Minibinder variants against the Uvp1 recombinase catalytic domain

The target is the resolvase/invertase-type recombinase catalytic domain of Escherichia coli protein Uvp1.

Target sequence: MIIGYARKSTHLQDVTHQVDELTKAGCEQIYHEQISRGGSKRAKNGAPELENCLKALREGDTLVVWALDRLGGSLSQVITLLDDLKKRGITFIAIKDRIDTSAPVIGEIYTHLMAIFSNFERNRNIERTRSGLAAARARG

Starting binder: SKERIVRAAKELLTAPPEEFYRRGRELADAIIEFIEEYVREAGAGVYSPAQIENMKEAGRNIAFFFVRFLEAEQ

Predicted structure:
Amino acid sequence: MIIGYARKSTHLQDVTHQVDELTKAGCEQIYHEQISRGGSKRAKNGAPELENCLKALREGDTLVVWALDRLGGSLSQVITLLDDLKKRGITFIAIKDRIDTSAPVIGEIYTHLMAIFSNFERNRNIERTRSGLAAARARG
Amino acid sequence: SKERIVRAAKELLTAPPEEFYRRGRELADAIIEFIEEYVREAGAGVYSPAQIENMKEAGRNIAFFFVRFLEAEQ
């Protein structure tokens, strides 16, 4: 199944454009975050539709987004999500960025880069934990 | 080659912020070199010029995706 995910930026037309492009790409189902007319950042915290989308995906499915930055979150969160899709056998496509993890050349480059960045983020987190533990122990 | 990509990625990840664009360009160049090697090994006519340019653009987008995220961490 080909499943799309859309996330607004600052304009309603941006979400409509994303949905149109995802439909043209053959998405059979499209999840999108609710549009807030108030623009509250608290109302935009979290990504419940992304969670629903990830729960719906199965091995052999394809996740399509307009661009990588529509996934939102921190680099660590995006890298973890993309690594999980690969482990689950889910193809990822970012239309604007021309990324398709099923493509022979680009898929190989993507795999190597995700491994490098995942290892870097893990090592940063270990260092932060060790520094916090050392400081706590010094205080007693 | 893949080794050049790996080295360029590691250098970007450990670079100071003023070097992010330079290191990003070096990563993109390494990716483009790998694509050119792959296309050359596949042989003439296997990939169209449009396909090759699309692969190169994807490679540049991947490299600068990481630059943008590193910048956002500053």
């Amino acid at each position: 199944m080909i499943i799309g995910y859309a996330r607004k930026s600052t304009h309603l037309q941006d979400v409509t454009h994303q949905v149109d492009e995802l439909t043209k790409a053959g998405c059979e189902q499209i999840y999108h975050e609710q549009i807030s007319r108030g623009g509250s950042k608290r109302a935009k915290n979290g990504a419940p539709e992304l969670e629903n989308c990830l729960k719906a995906l199965r091995e052999g499915d394809t996740l399509v987004v307009w661009a990588l930055d529509r996934l939102g979150g921190s680099l660590s969160q995006v890298i973890t999500l993309l690594d999980d899709l690969k482990k689950r056998g889910i193809t990822f496509i970012a239309i604007k960025d021309r990324i398709d993890t099923s493509a022979p050349v680009i898929g190989e480059i993507y795999t190597h880069l995700m491994a490098i960045f995942s290892n870097f983020e893990r090592n940063r987190n270990i260092e932060r934990t060790r520094s916090g533990l050392a400081a706590a122990r010094a205080r007693g | 080659s893949k080794e050049r990509i790996v080295r360029a990625a590691k250098e970007l990840l450990t670079a100071p912020p003023e070097e992010f664009y330079r290191r990003g360009r070096e990563l993109a160049d390494a990716i483009i070199e790998f694509i050119e090697e792959y296309v050359r090994e596949a042989g003439a006519g296997v990939y169209s010029p449009a396909q090759i340019e699309n692969m190169k653009e994807a490679g540049r987008n991947i490299a600068f995706f990481f630059v943008r995220f590193l910048e956002a961490e500053q």

All structures and outcomes described here are computed predictions, plausible but untested by experiment.

Step 1. Ile35Phe enlarges a residue in the binder's second helix that rests against target Ile109. The edit leaves a slightly weaker predicted binder, and the starting design remains the incumbent. The ring reaches target Val105 and Ile106 as well as Ile109, but contacts shift elsewhere, with the first helix losing some of its packing on target His112 and Ile116. The extra bulk may disturb the fit of that helix.

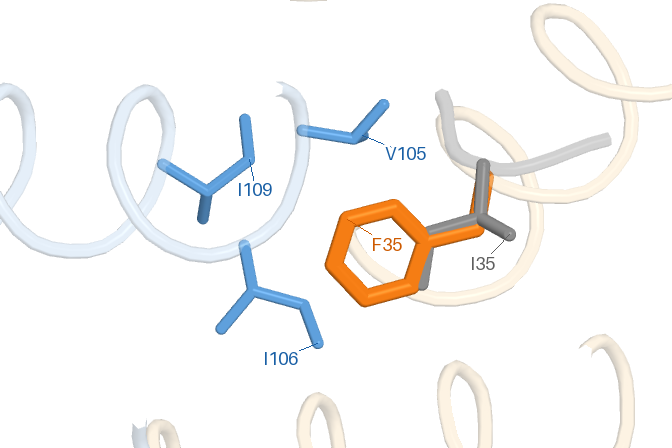
Ile35Phe beside target Val105, Ile106 and Ile109, with the old side chain in gray, the new one in orange and target residues in blue. Here and below, any dashes link polar atoms that lie close in one sampled model; a bond that most other predictions lack is treated as absent in the text.

Step 2. Phe34Tyr + Ile35Met changes two neighbours that both touch target Ile109, with binder Phe34 also meeting target Val105. Predicted binding stays about level, and neither edit is kept. The tyrosine adds a hydrogen bond to target Glu108, while the methionine spreads over target Val105, Ile106 and Ile109. The new bond may only repay the cost of displacing water, although the two edits could also offset each other.

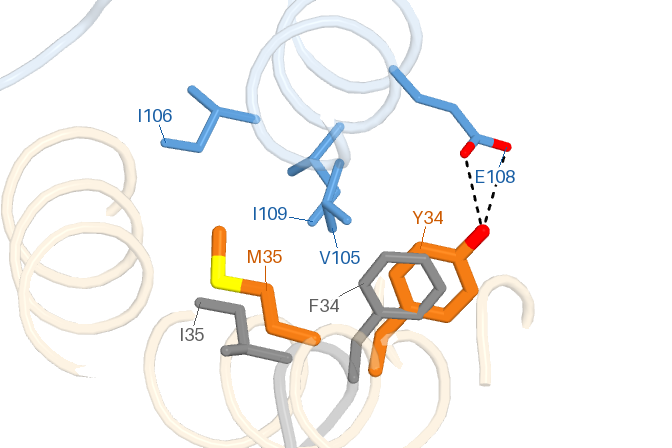
Phe34Tyr + Ile35Met with target Val105, Ile106, Glu108 and Ile109.

Step 3. Met55Val shortens a third-helix side chain that lies against target Val105. The variant is probably indistinguishable from the incumbent in modelled affinity and is set aside. Valine retains that contact and adds target Ile106, suggesting that either hydrophobic shape can serve here.

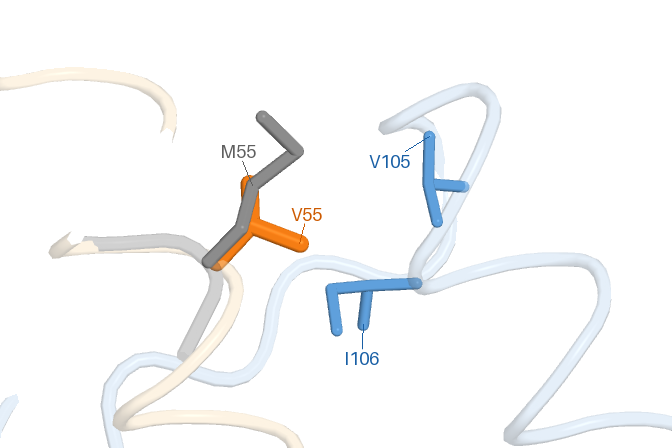
Met55Val next to target Val105 and Ile106.

Step 4. Val6Gln + Leu27Glu replaces a first-helix valine that sits on target Ile116 and a second-helix leucine that grazes target Leu113. The pair leaves a far weaker predicted binder and is rejected. The binder can no longer be placed reliably on the target, so no new contacts can be assigned. Burying an amide and a charge against nonpolar groups is probably costly, but the share of each edit is unknown.

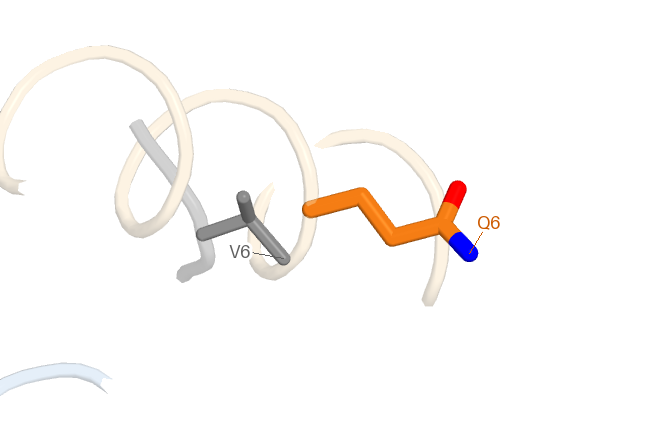
Val6Gln, with the old binder laid onto the new pose and no target residue near enough to draw.

Step 5. Asn54Tyr alters a third-helix residue that hydrogen-bonds to target Arg98. Computed binding holds roughly steady, so the incumbent stands. The tyrosine leans against the arginine in place of the hydrogen bond, and binder Arg68 gains a salt bridge to target Asp97. The interactions gained seem worth about as much as those lost.

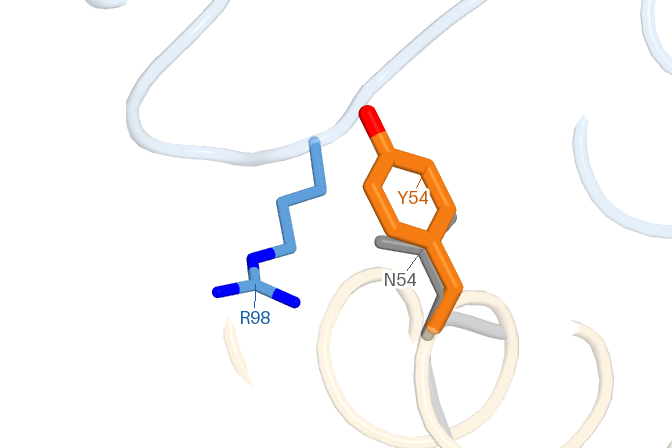
Asn54Tyr alongside target Arg98.

Step 6. Leu13Ile + Phe65Val changes a first-helix contact with target Phe117 and Phe120 and a third-helix contact with target Leu68. This variant is predicted to bind more loosely than the incumbent and is dropped. The isoleucine keeps target Phe120 but trades Phe117 for Arg124, while the valine still meets target Leu68. The whole binder shifts, and its Ile31 leaves target Ile109. Branching near the backbone at position 13, lost volume at 65, or both may spoil the fit.

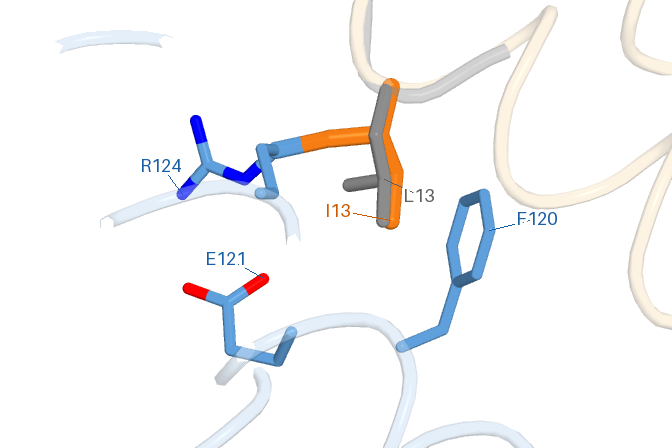
Leu13Ile near target Phe120, Glu121 and Arg124, with the old binder laid onto the new pose.

Step 7. Phe69Tyr adds a hydroxyl to a third-helix ring lying on target Ser74, Leu75 and Val78. The edit yields a slightly stronger predicted binder, which becomes the incumbent. The ring keeps those partners, reaches target Asp69 and hydrogen-bonds to the backbone of target Gly72. The likely benefit is a polar link to the target's loop at no cost in packing.

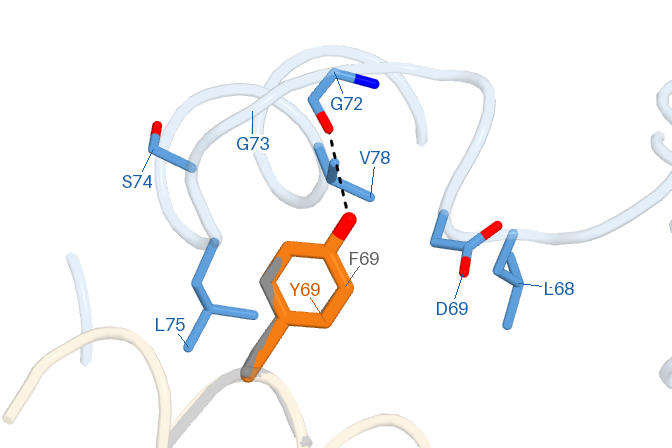
Phe69Tyr among target Asp69, Gly72, Ser74, Leu75 and Val78.

Step 8. Ile62Phe puts a ring where the third helix touches target Ile99. Predicted binding is essentially unchanged, and isoleucine stays. The phenylalanine instead meets target Leu68, Tyr110, Leu113 and Met114, but the binder moves, and its Ala9, Ile31 and Ala58 each lose a contact. Making room for the ring apparently cancels what it gains.

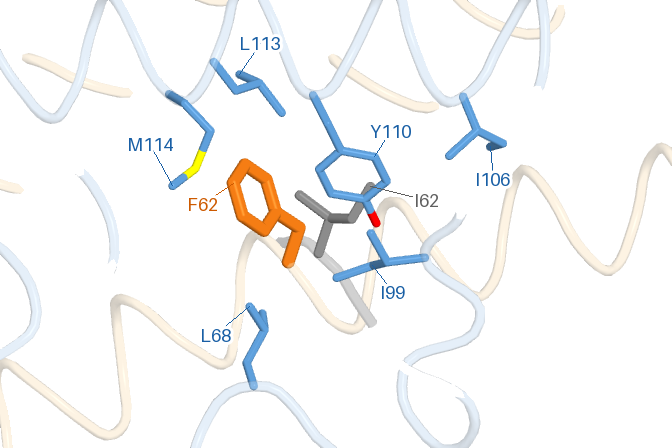
Ile62Phe with target Leu68, Ile99, Ile106, Tyr110, Leu113 and Met114.

Step 9. Leu70Glu places a charge at a third-helix position that only brushes target Leu75. The modelled affinity is hard to tell from the incumbent's, and the edit is not retained. The glutamate touches target Phe117 and forms a salt bridge with target Arg124, while binder Tyr69 loses its hydrogen bond to the target's loop. One polar interaction may simply replace another.

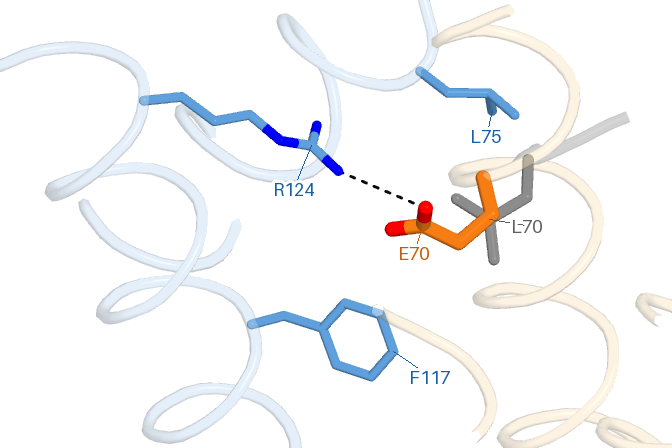
Leu70Glu near target Leu75, Phe117 and Arg124.

Step 10. Lys10Tyr + Tyr38Arg replaces a first-helix lysine at the fringe of target Ile116 and a second-helix tyrosine resting on target Val105. The pair makes a far stronger predicted binder, and both edits join the incumbent. The arginine preserves the valine contact and adds a salt bridge to target Glu108, whereas the new tyrosine only skims target Phe120. Arginine plausibly suits this site because its long stem covers a nonpolar group while its tip pairs with an acid. Neither edit is tried alone, however, so the gain belongs to the pair.

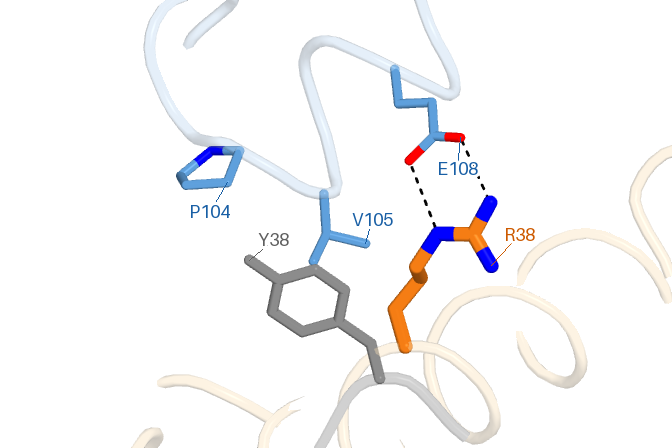
Tyr38Arg beside target Pro104, Val105 and Glu108.

Step 11. Ile31Leu reshapes a second-helix side chain in contact with target Ile109. Predicted binding rises, and the edit is carried forward. Leucine spans target Ile109 and Leu113, one helical turn apart, although binder Ile5 gives up its own contact with the latter. Since the volume is unchanged, a better shape match is the likely reason, perhaps helped by leucine's preference for helices.

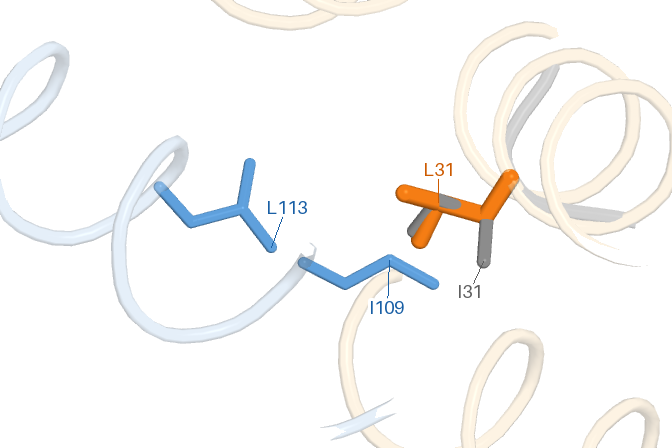
Ile31Leu against target Ile109 and Leu113.

Step 12. Ala58His enlarges a small third-helix residue tucked against target Arg98 and Ile106. The variant is expected to bind far more loosely than the incumbent and is discarded. Histidine hydrogen-bonds to the backbone of target Arg98 and Asp100 and also touches Ile99, yet binder Leu13, Ile35 and Met55 each lose a hydrophobic contact. The contacts alone do not explain so large a loss; crowding or burial of the polar ring may be responsible.

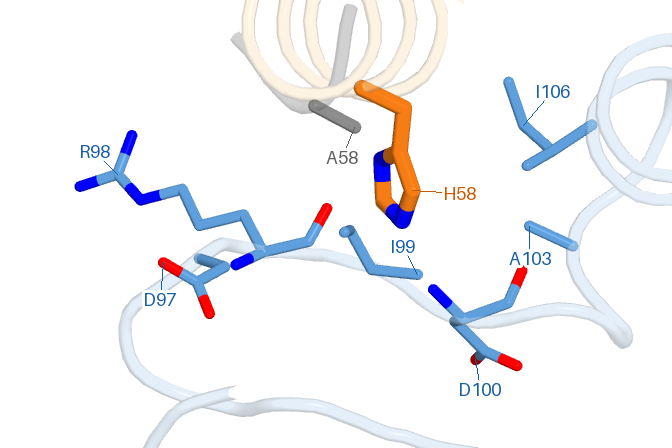
Ala58His among target Arg98, Ile99, Asp100 and Ile106.

Step 13. Tyr47Phe removes the hydroxyl from a binder loop residue that scarcely reaches target Pro104 and Val105. The edit leaves an about equally good predicted binder, and the incumbent is unchanged. The new ring is just as peripheral, which suggests that the hydroxyl contributes little.

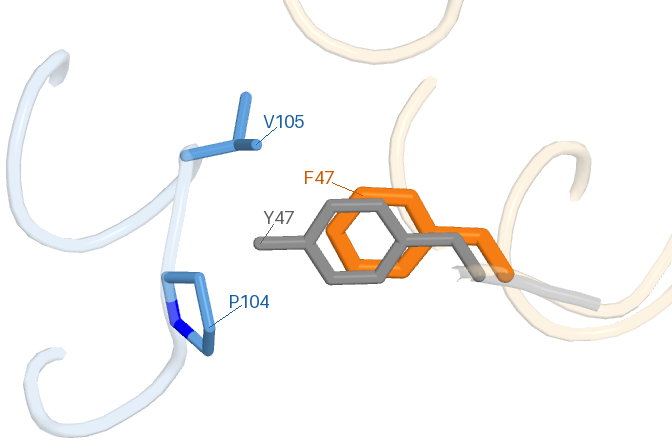
Tyr47Phe near target Pro104 and Val105.

Step 14. Ala9Leu extends a first-helix side chain that sits against target Ile116. Computed binding rises, and the variant becomes the incumbent. Leucine keeps the same partner, while binder Phe34 gains target His112 and binder Phe66 loses target Phe117. The larger side chain probably covers the target's hydrophobic helix face more fully.

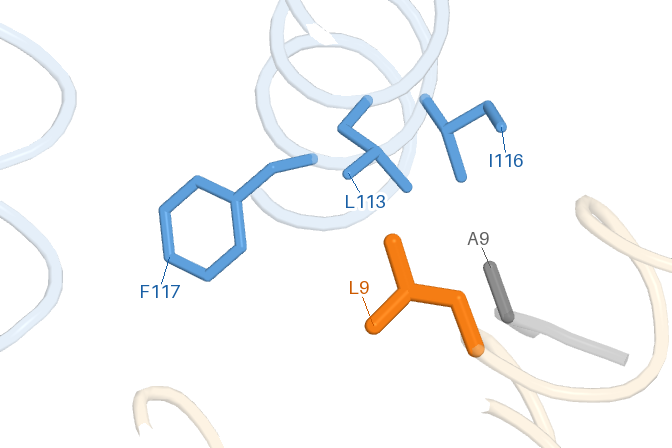
Ala9Leu with target Leu113, Ile116 and Phe117.

The best design overall carries Ala9Leu + Lys10Tyr + Ile31Leu + Tyr38Arg + Phe69Tyr. Its interface is modelled with confidence, and it is predicted to bind far better than the starting design.

Final binder: SKERIVRALYELLTAPPEEFYRRGRELADALIEFIEERVREAGAGVYSPAQIENMKEAGRNIAFFFVRYLEAEQ

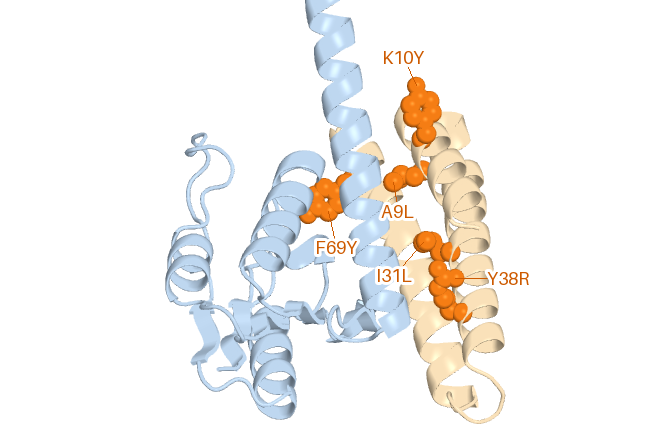
The final complex, with the target in pale blue, the binder in pale orange and the side chains that differ from the start as orange spheres.

The predictions favor a binder that covers the target's hydrophobic helix face, from Val105 to Phe120, with well-fitted nonpolar side chains: leucines at binder positions 9, 13 and 31, alongside Val6, Phe34, Ile35 and either methionine or valine at 55. On the binder's third helix, a small Ala58 sits against target Arg98 and Ile106, Ile62 meets target Ile99, and Phe65 and Phe66 cover the patch around target Leu75 and Ile79. Polar groups appear most useful where they preserve packing, as with binder Tyr69 at the target's Gly72 loop and binder Arg38, tested only together with Tyr10, opposite target Glu108.

The predictions disfavor histidine at binder position 58, polar replacements at 6 and 27 together, the pairing of Ile13 with Val65 and, mildly, phenylalanine at 35. Additional contacts alone are a poor guide, since several edits that gain them give up others and bring no predicted improvement.